User: A phenylalanine on one strand of the target lies among several side chains of the starting nanobody. The target is a nuclear transport factor 2 family protein from Gemmatimonadota.

Target: MRSLPFPQPALAAACLALCAGLGCRAGADSVGLSEAHAAAIRDSVSSALDAFRELGSGPDPAAVAVFYSESPAFRFYENGALRYESAAEVRAALEGLGSGMRITTDYSDIDIEALAPGLALVRSLFESTLRGEGELAFSYGGAMTTVWVHEAAGWRILSGHTSAPVNGPG

Starting nanobody: QVQLVETGGGLVQPGGSLRLSCTASGFTKNYGLMTWYRQAPGKQRELVAVIEKNQGRTNYTDSVRGRFTISRDNTKNMVYLQMNSLKPEDTAVYYCNVILSGSWGQGTQVTVSS

Predicted complex (target, then binder):
């Protein structure tokens, strides 16, 4: 029966027929998000993501730390390892990169999933470019998933994970 | 916390070779970029070479390209820098680093002098 979209045909079919015409979707909406509300969340998160990317490309990339949640629940992982446990660690890592060094990141295939009021999932591909002095530049990439929560000061990253392909292009 | 230990430095004549080693611990082997930096007397620290973990891609600053080779052994969690055709201008303290780790080792001194 799991190969069928719903429970046992006899009992579930009656519910399904009514849902298609009469509002099983509306019942789900009374517990979850309407499409209008989900669209508003996606737009709001998209604007926050644009601001995040603008700061990361600016003269002080460590300023992006403001987009990381100050919640004690904050966690950020990279390639299977805990990378950051606080927004302060994010700021320190970027400040500690050293003079003459920059990392810039381009994001593509961005998908924003509105999960609840004040909760969204952002998935994307990324490509980061490390630049040193002279002509040294190195790019690497992968996939990124972040959980965004709406706090009093705006949308913030509560948790995230990045990974790179083992034997594929970055 | 990431712990980094560099070894293999020393005094060498111009045209000579050295191989530096870096042992990294206190982090998973899944970090994406391993690097070598150097700091010459009176200068700022500069990136010398980079290696990407998963695809093994590398790049170098122009002054060492063709002379230095970065490599790694993922089974031993080691990163190496083979330095050939050494010049006096390569004299520096050499550091390995996991990019954006915020952690530095003590480095290893390389001196190229006749």
């Amino acid at each position: 029966m799991r190969s069928l979209p719903f429970p046992q045909p006899a009992l579930a079919a009656a519910c399904l027929a009514l849902c298609a015409g009469l509002g099983c979707r509306a019942g789900a909406d009374s517990v979850g998000l309407s499409e209008a509300h989900a669209a508003a969340i996606r737009d709001s998160v998209s604007s926050a993501l644009d601001a995040f990317r603008e700061l990361g490309s600016g003269p002080d990339p460590a300023a992006v730390a403001v987009f990381y949640s100050e919640s004690p629940a904050f966690r950020f992982y990279e390639n299977g390892a805990l990378r950051y446990e606080s927004a302060a660690e994010v700021r320190a890592a970027l400040e500690g990169l050293g003079s003459g060094m920059r990392i810039t990141t381009d994001y593509s295939d961005i998908d924003i999933e509105a999960l609840a009021p004040g909760l969204a999932l952002v998935r994307s591909l990324f490509e980061s470019t490390l630049r040193g002095e002279g002509e040294l530049a190195f790019s690497y990439g992968g996939a990124m998933t972040t959980v965004w929560v709406h706090e009093a000061a705006g949308w913030r990253i509560l948790s995230g994970h990045t990974s790179a392909p083992v034997n594929g292009p970055g | 916390q990431v712990q980094l230990v560099e070894t293999g430095g020393g005094l060498v004549q111009p045209g000579g070779s050295l191989r530096l080693s870096c042992t990294a611990s206190g982090f998973t082997k899944n970090y994406g970029l391993m690097t070598w930096y150097r700091q010459a007397p009176g200068k700022q620290r500069e990136l010398v070479a980079v290696i990407e973990k998963n695809q093994g891609r590398t790049n170098y600053t122009d002054s060492v390209r063709g002379r230095f080779t970065i490599s790694r052994d993922n089974t031993k969690n080691m990163v190496y820098l083979q330095m050939n055709s050494l010049k006096p201008e390569d004299t520096a303290v050499y550091y390995c680093n996991v990019i954006l780790s915020g952690s530095w080792g003590q480095g290893t001194q390389v001196t190229v002098s006749s």

What surrounds that phenylalanine?

Model: With sequential numbering along each chain, it is the target's Phe138, touched by binder Leu33, Val50, Glu52 and Arg57. Nearby, the binder's CDR3 backbone hydrogen-bonds to target Arg83. All structures and binding outcomes here are computed estimates, not measurements. Each swap alters the nanobody and is judged against the incumbent, the best design so far.

User: Gly102 in CDR3 has no steady target contact. Would G102P make predicted binding suffer?

Model: No, it improves greatly, and this mutant becomes the incumbent. Pro102 rests against target Tyr84, Glu89 and Ala93. Its ring probably adds contact surface while stiffening the loop.

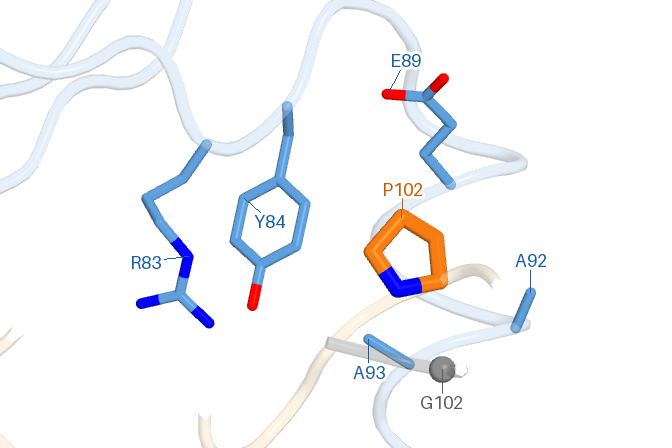
G102P near target Tyr84, Glu89 and Ala93, with the old side chain gray, the new one orange and target residues blue. In every panel, a dashed line is a polar contact in that particular model; the description keeps to bonds found in a majority of the models.

User: Arg57 in CDR2 touches target Phe138 and hydrogen-bonds to the Ser139 backbone. Is R57Q predicted to bind more strongly or more weakly?

Model: More weakly, so the incumbent stays. Gln57 still meets Phe138 but loses the hydrogen bond, perhaps because it lacks arginine's reach.

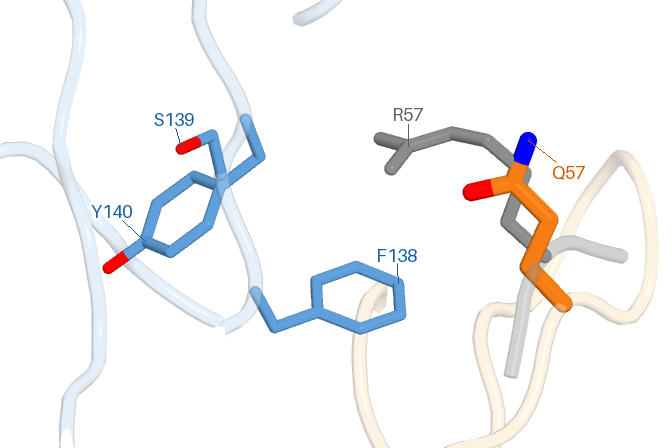
R57Q beside target Phe138, Ser139 and Tyr140.

User: Gln55 in CDR2 grazes target Asn167, and Ser101 in CDR3 grazes Arg83, Ala92 and Ala93. Is Q55Y/S101D a help, a hindrance or neither?

Model: A large predicted hindrance, and both are dropped. Tyr55 lies against target Gly168 and Pro169 and bonds to the Gly168 backbone, while Asp101 makes only faint contact. Binder CDR1 loses its contacts with Glu78 and Ala81. That may outweigh the gains, but neither swap can be singled out.

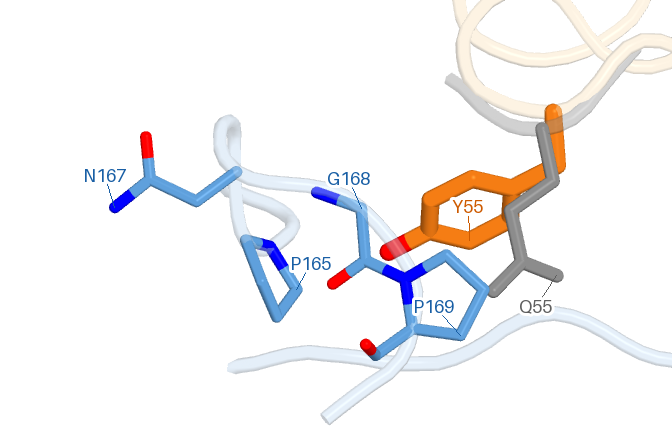
Q55Y beside target Asn167, Gly168 and Pro169.

User: Gly32 in CDR1 hydrogen-bonds through its backbone to target Glu78, and Lys53 in CDR2 brushes Asn79. Does G32F/K53R leave predicted binding unchanged?

Model: No, it goes up, and both swaps carry forward. Phe32 keeps the bond and nestles among target residues including Asn79, Phe126, Tyr140 and Ala164. Arg53 leans on Asn79 and bonds to the Ala164 backbone. The ring plausibly fills space that glycine leaves empty, though the pair shares the credit.

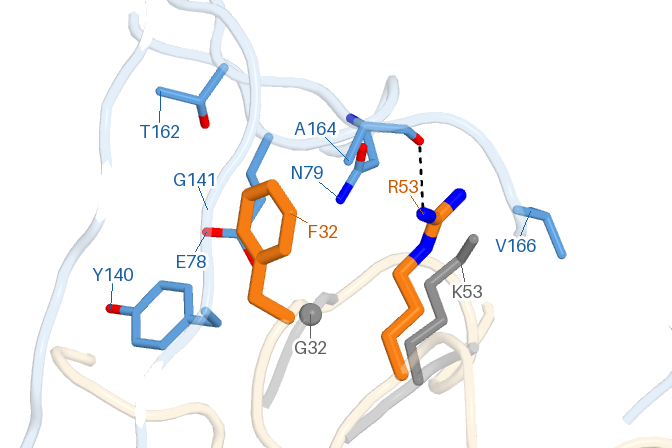
G32F/K53R among target Glu78, Asn79, Tyr140 and Ala164.

User: Binder Arg53 has those contacts, while Ile99 in CDR3 touches target Leu97 and Leu130 and makes a backbone bond to Arg83. Would modelled binding suffer with R53N/I99F?

Model: No, it holds about steady, and the incumbent remains. Phe99 adds target Ile103 and Tyr140, while Asn53 loses the Ala164 bond and hardly reaches Asn79. A gain may cancel a loss, or both may matter little.

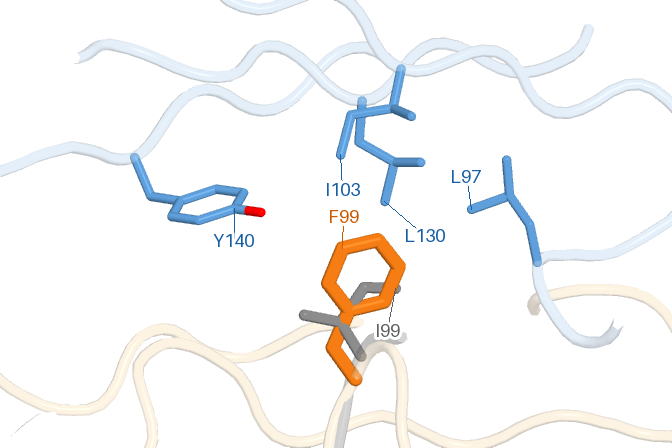
I99F among target Leu97, Ile103, Leu130 and Tyr140.

User: In CDR2, Glu52 touches target Phe138, and Asn54 touches Val166 and bonds to the Pro165 backbone. Is E52I/N54S expected to be stronger or weaker?

Model: Much weaker, so neither is kept. Ile52 and Ser54 retain the nonpolar contacts, but the Pro165 bond disappears, as does binder Arg53's bond to Ala164. This loop may depend on polar side chains that fit the target's backbone precisely.

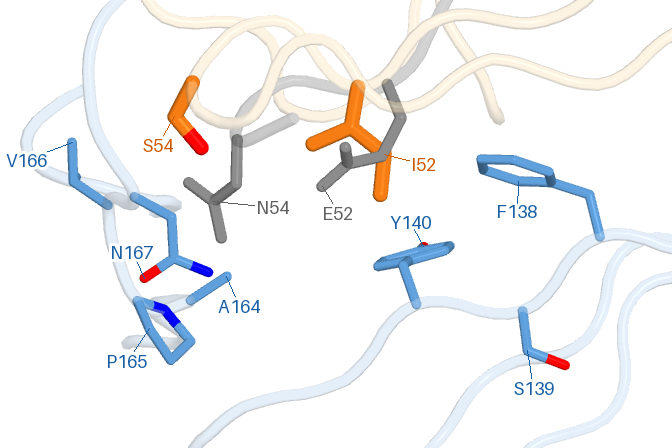
E52I/N54S near target Phe138, Ala164, Pro165 and Val166.

User: Binder Leu100 touches target Ala93, Leu94 and Ile103, with backbone bonds to Arg83 and Tyr84. Binder Pro102 touches Tyr84, Glu89 and Ala93. What is the predicted verdict on L100V/P102M?

Model: A major hindrance, and the incumbent stands. Val100 loses Ile103 and the Tyr84 bond, while Met102 trades Tyr84 for Ala92. Valine may be too short, methionine too flexible, or both.

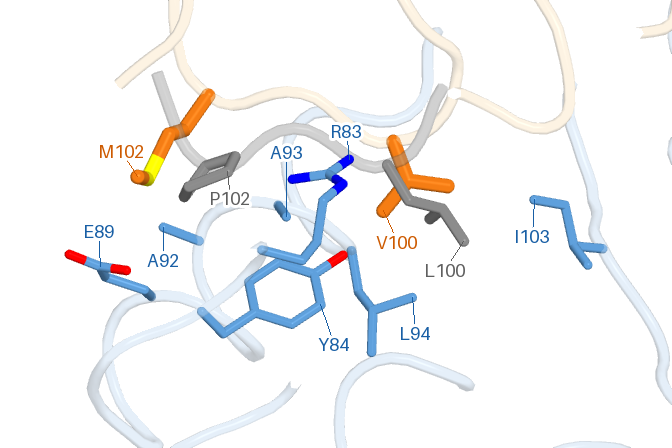
L100V/P102M among target Tyr84, Ala92, Ala93, Leu94 and Ile103.

User: Tyr31 in CDR1 lies against target Ala81 and Arg83. Does Y31L leave computed binding unchanged?

Model: No, it goes down, so tyrosine stays. Leu31 finds no lasting contact, and binder Pro102 slips off Ala93. A broad, flat ring seems to suit this strand surface better than a branched chain.

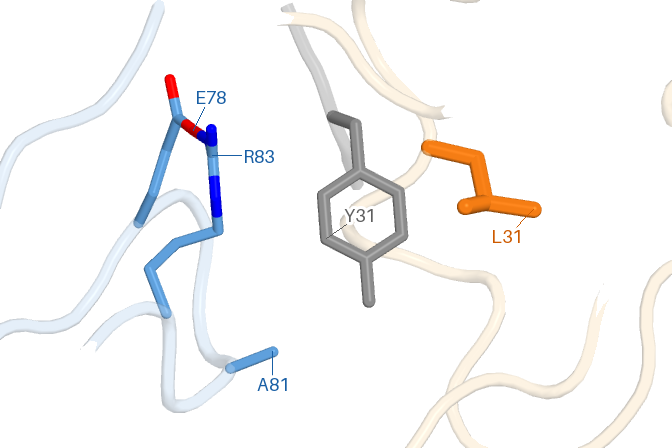
Y31L near target Glu78, Ala81 and Arg83.

User: Next to that tyrosine, binder Asn30 makes a backbone bond to target Asn79. Would N30Y/Y31A hurt predicted binding?

Model: Yes, and the mutant is set aside. Tyr30 keeps the bond and reaches Ala81, but Ala31 only skims Glu78 and Asn79. Binder Phe27 gains contacts, while Pro102 loses Tyr84 and Ala93. A ring one position earlier apparently cannot stand in for Tyr31.

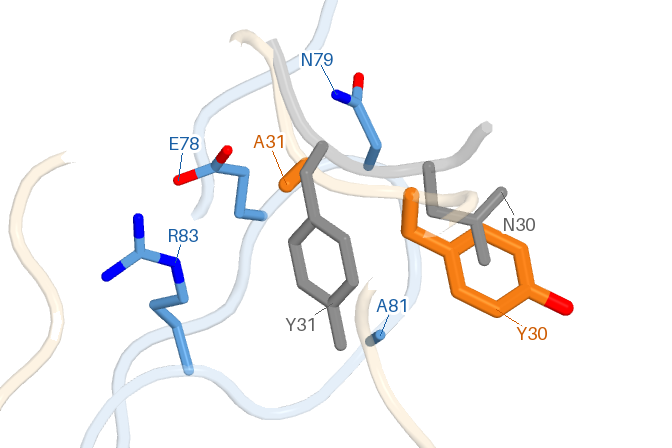
N30Y/Y31A near target Glu78, Asn79, Ala81 and Arg83.

User: Binder Arg57 bonds to the target's Ser139 backbone, and binder Leu100 sits among Ala93, Leu94 and Ile103. Is R57Y/L100R modelled as stronger or weaker?

Model: Far weaker, and both are discarded. Tyr57 loses the Ser139 bond, as glutamine does. Arg100 gains a salt bridge to target Glu78 and hydrogen bonds to Tyr84 and Tyr140, but leaves Ala93 and Leu94 and nears the positive Arg83. The polar gains probably cannot repay putting a charge into a hydrophobic patch, though either swap could contribute.

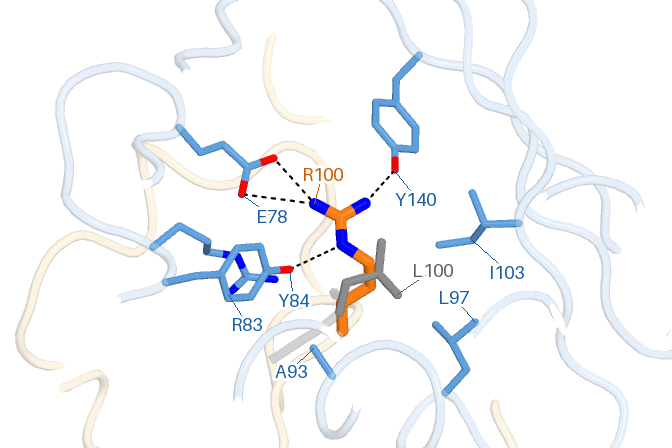
L100R among target Glu78, Arg83, Tyr84, Ile103 and Tyr140.

User: Binder Tyr31 covers target Ala81 and Arg83, and binder Pro102 meets Tyr84, Glu89 and Ala93. Does Y31R/P102G help, hinder or do neither?

Model: It hinders predicted binding, so the incumbent holds. Arg31 forms a salt bridge with Glu78 and bonds to the Leu82 backbone, but sits beside the like charge of Arg83. Gly102 merely brushes the helix. Undoing the helpful proline could explain the decline alone, so arginine's effect is uncertain.

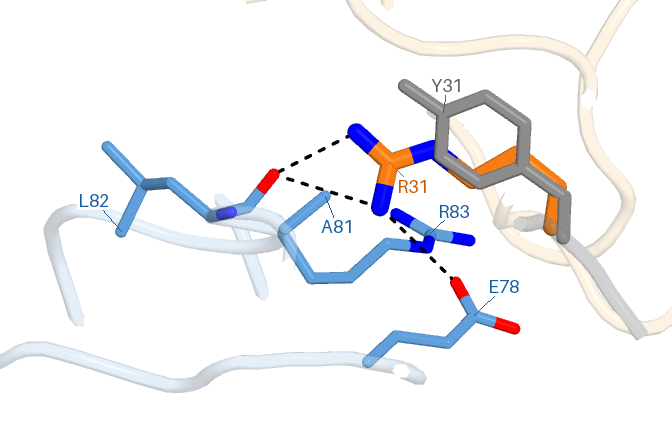
Y31R beside target Glu78, Leu82 and Arg83.

User: Lys29 in CDR1 has no steady target contact, and binder Ile99 touches target Leu97 and Leu130. Is predicted binding unchanged by K29V/I99L?

Model: No, it rises, making this the incumbent. Leu99 keeps the Arg83 backbone bond and Leu130, and exchanges Leu97 for Phe138 and Tyr140. Binder Tyr31 leaves Ala81 and makes a backbone bond to Asn79. Leucine's shape may fit the aromatic pair better, although Val29, still without steady contact, could act indirectly.

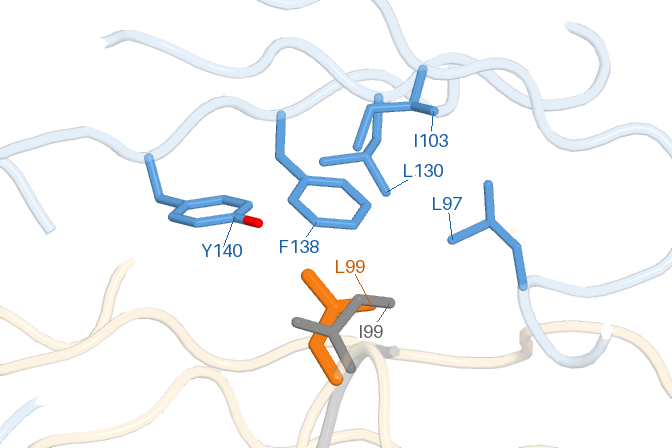
I99L among target Leu97, Leu130, Phe138 and Tyr140.

User: Binder Leu99 now sits against that aromatic pair, and Ser101 still grazes target Arg83, Ala92 and Ala93. Would L99M/S101A make expected binding suffer?

Model: Yes, badly, and neither carries forward. Met99 trades Phe138 for Ile103, and Ala101 makes little contact. Binder framework residues Tyr37 and Arg45 lose hydrogen bonds to target Leu97 and Ser99. The nanobody may sit differently, but the local changes do not explain so large a drop.

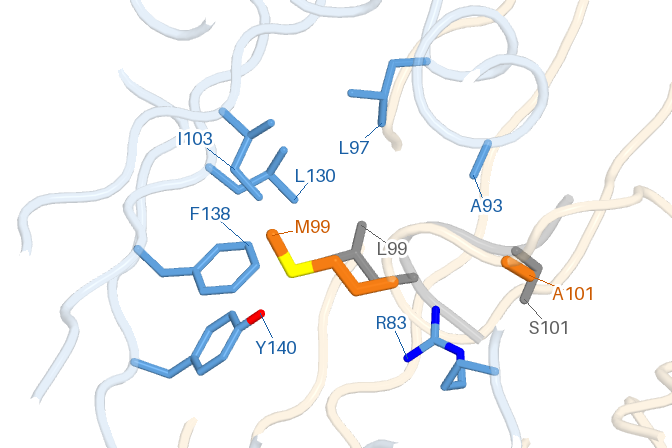
L99M/S101A near target Arg83, Ile103, Leu130, Phe138 and Tyr140.

User: Leu33 in CDR1 also touches target Phe138 and Tyr140. Is L33Q a stronger or weaker binder in the predictions?

Model: Weaker, so leucine stays. Gln33 keeps Tyr140 but loses Phe138, although binder Arg53 gains a salt bridge to Glu78. A polar amide is probably a poor partner for these rings.

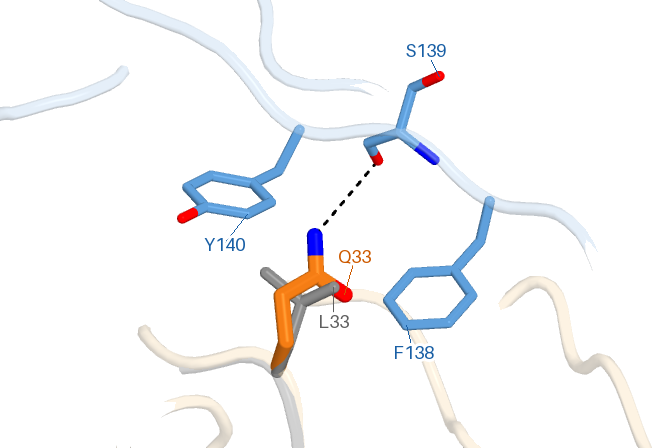
L33Q beside target Phe138 and Tyr140.

User: In the incumbent, Phe32 touches target Glu78, Asn79 and Ala81. Its Arg53 touches Ala164 and Gly170 and bonds to the Gly141 backbone. What is the computed verdict on F32K/R53S?

Model: A hindrance, and the incumbent is kept. Lys32 scarcely reaches Glu78 despite their opposite charges, and Ser53 has no stable contact. Binder Leu100 also loses its backbone bond to Arg83. Lost contact surface is the likely cause, though the two swaps cannot be separated.

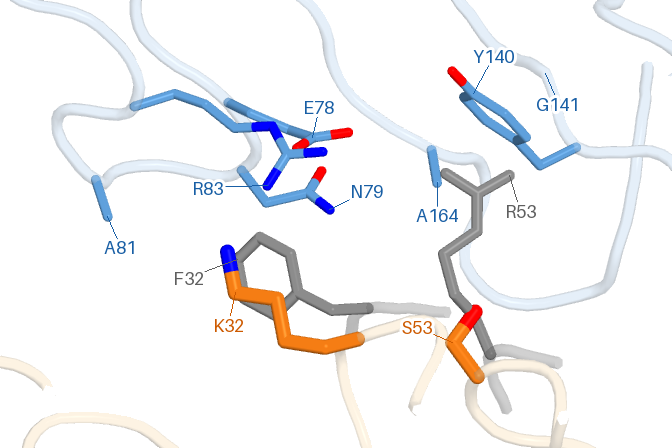
F32K/R53S near target Glu78, Asn79, Ala81, Gly141 and Ala164.

User: Which design comes out best?

Model: The one carrying K29V/G32F/K53R/I99L/G102P. It is predicted to bind far better than the start, with a confidently modelled interface.

Final nanobody: QVQLVETGGGLVQPGGSLRLSCTASGFTVNYFLMTWYRQAPGKQRELVAVIERNQGRTNYTDSVRGRFTISRDNTKNMVYLQMNSLKPEDTAVYYCNVLLSPSWGQGTQVTVSS

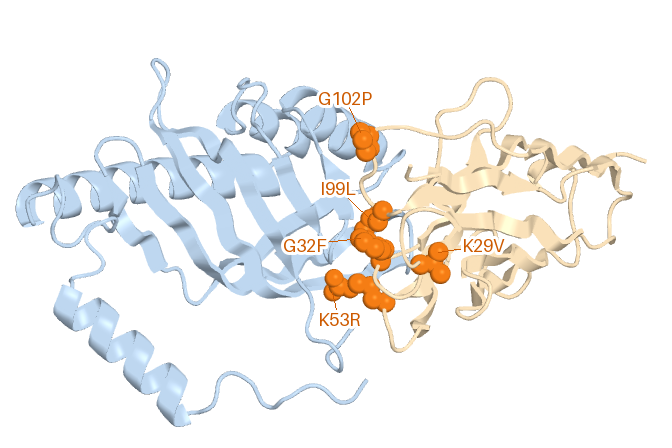
The whole final complex, with the target pale blue, the binder pale orange and side chains that differ from the start as orange spheres.

User: What does this target want from a binder?

Model: The predictions favor hydrophobic cover for target Phe138 and Tyr140, supplied by binder Leu33 and Leu99, with Leu47 and Val50 also meeting Phe138. In CDR3, they favor backbone bonds to target Arg83 and Tyr84, a leucine at 100 against the Ala93 and Leu94 helix, and a rigid proline at 102.

They also favor aromatic rings at binder 31 and 32, near target Glu78 to Ala81, and polar CDR2 side chains such as Arg53, Asn54 and Arg57 that can reach the target's backbone. The evidence is clearest at 31, 33, 57 and 102, where single swaps isolate the effect.

They disfavor polar or charged replacements for the core leucines, shorter side chains that give up hydrogen bonds, and, less certainly, replacing Ser101. A new salt bridge to target Glu78 is not enough, since every mutant that gains one is predicted to bind worse.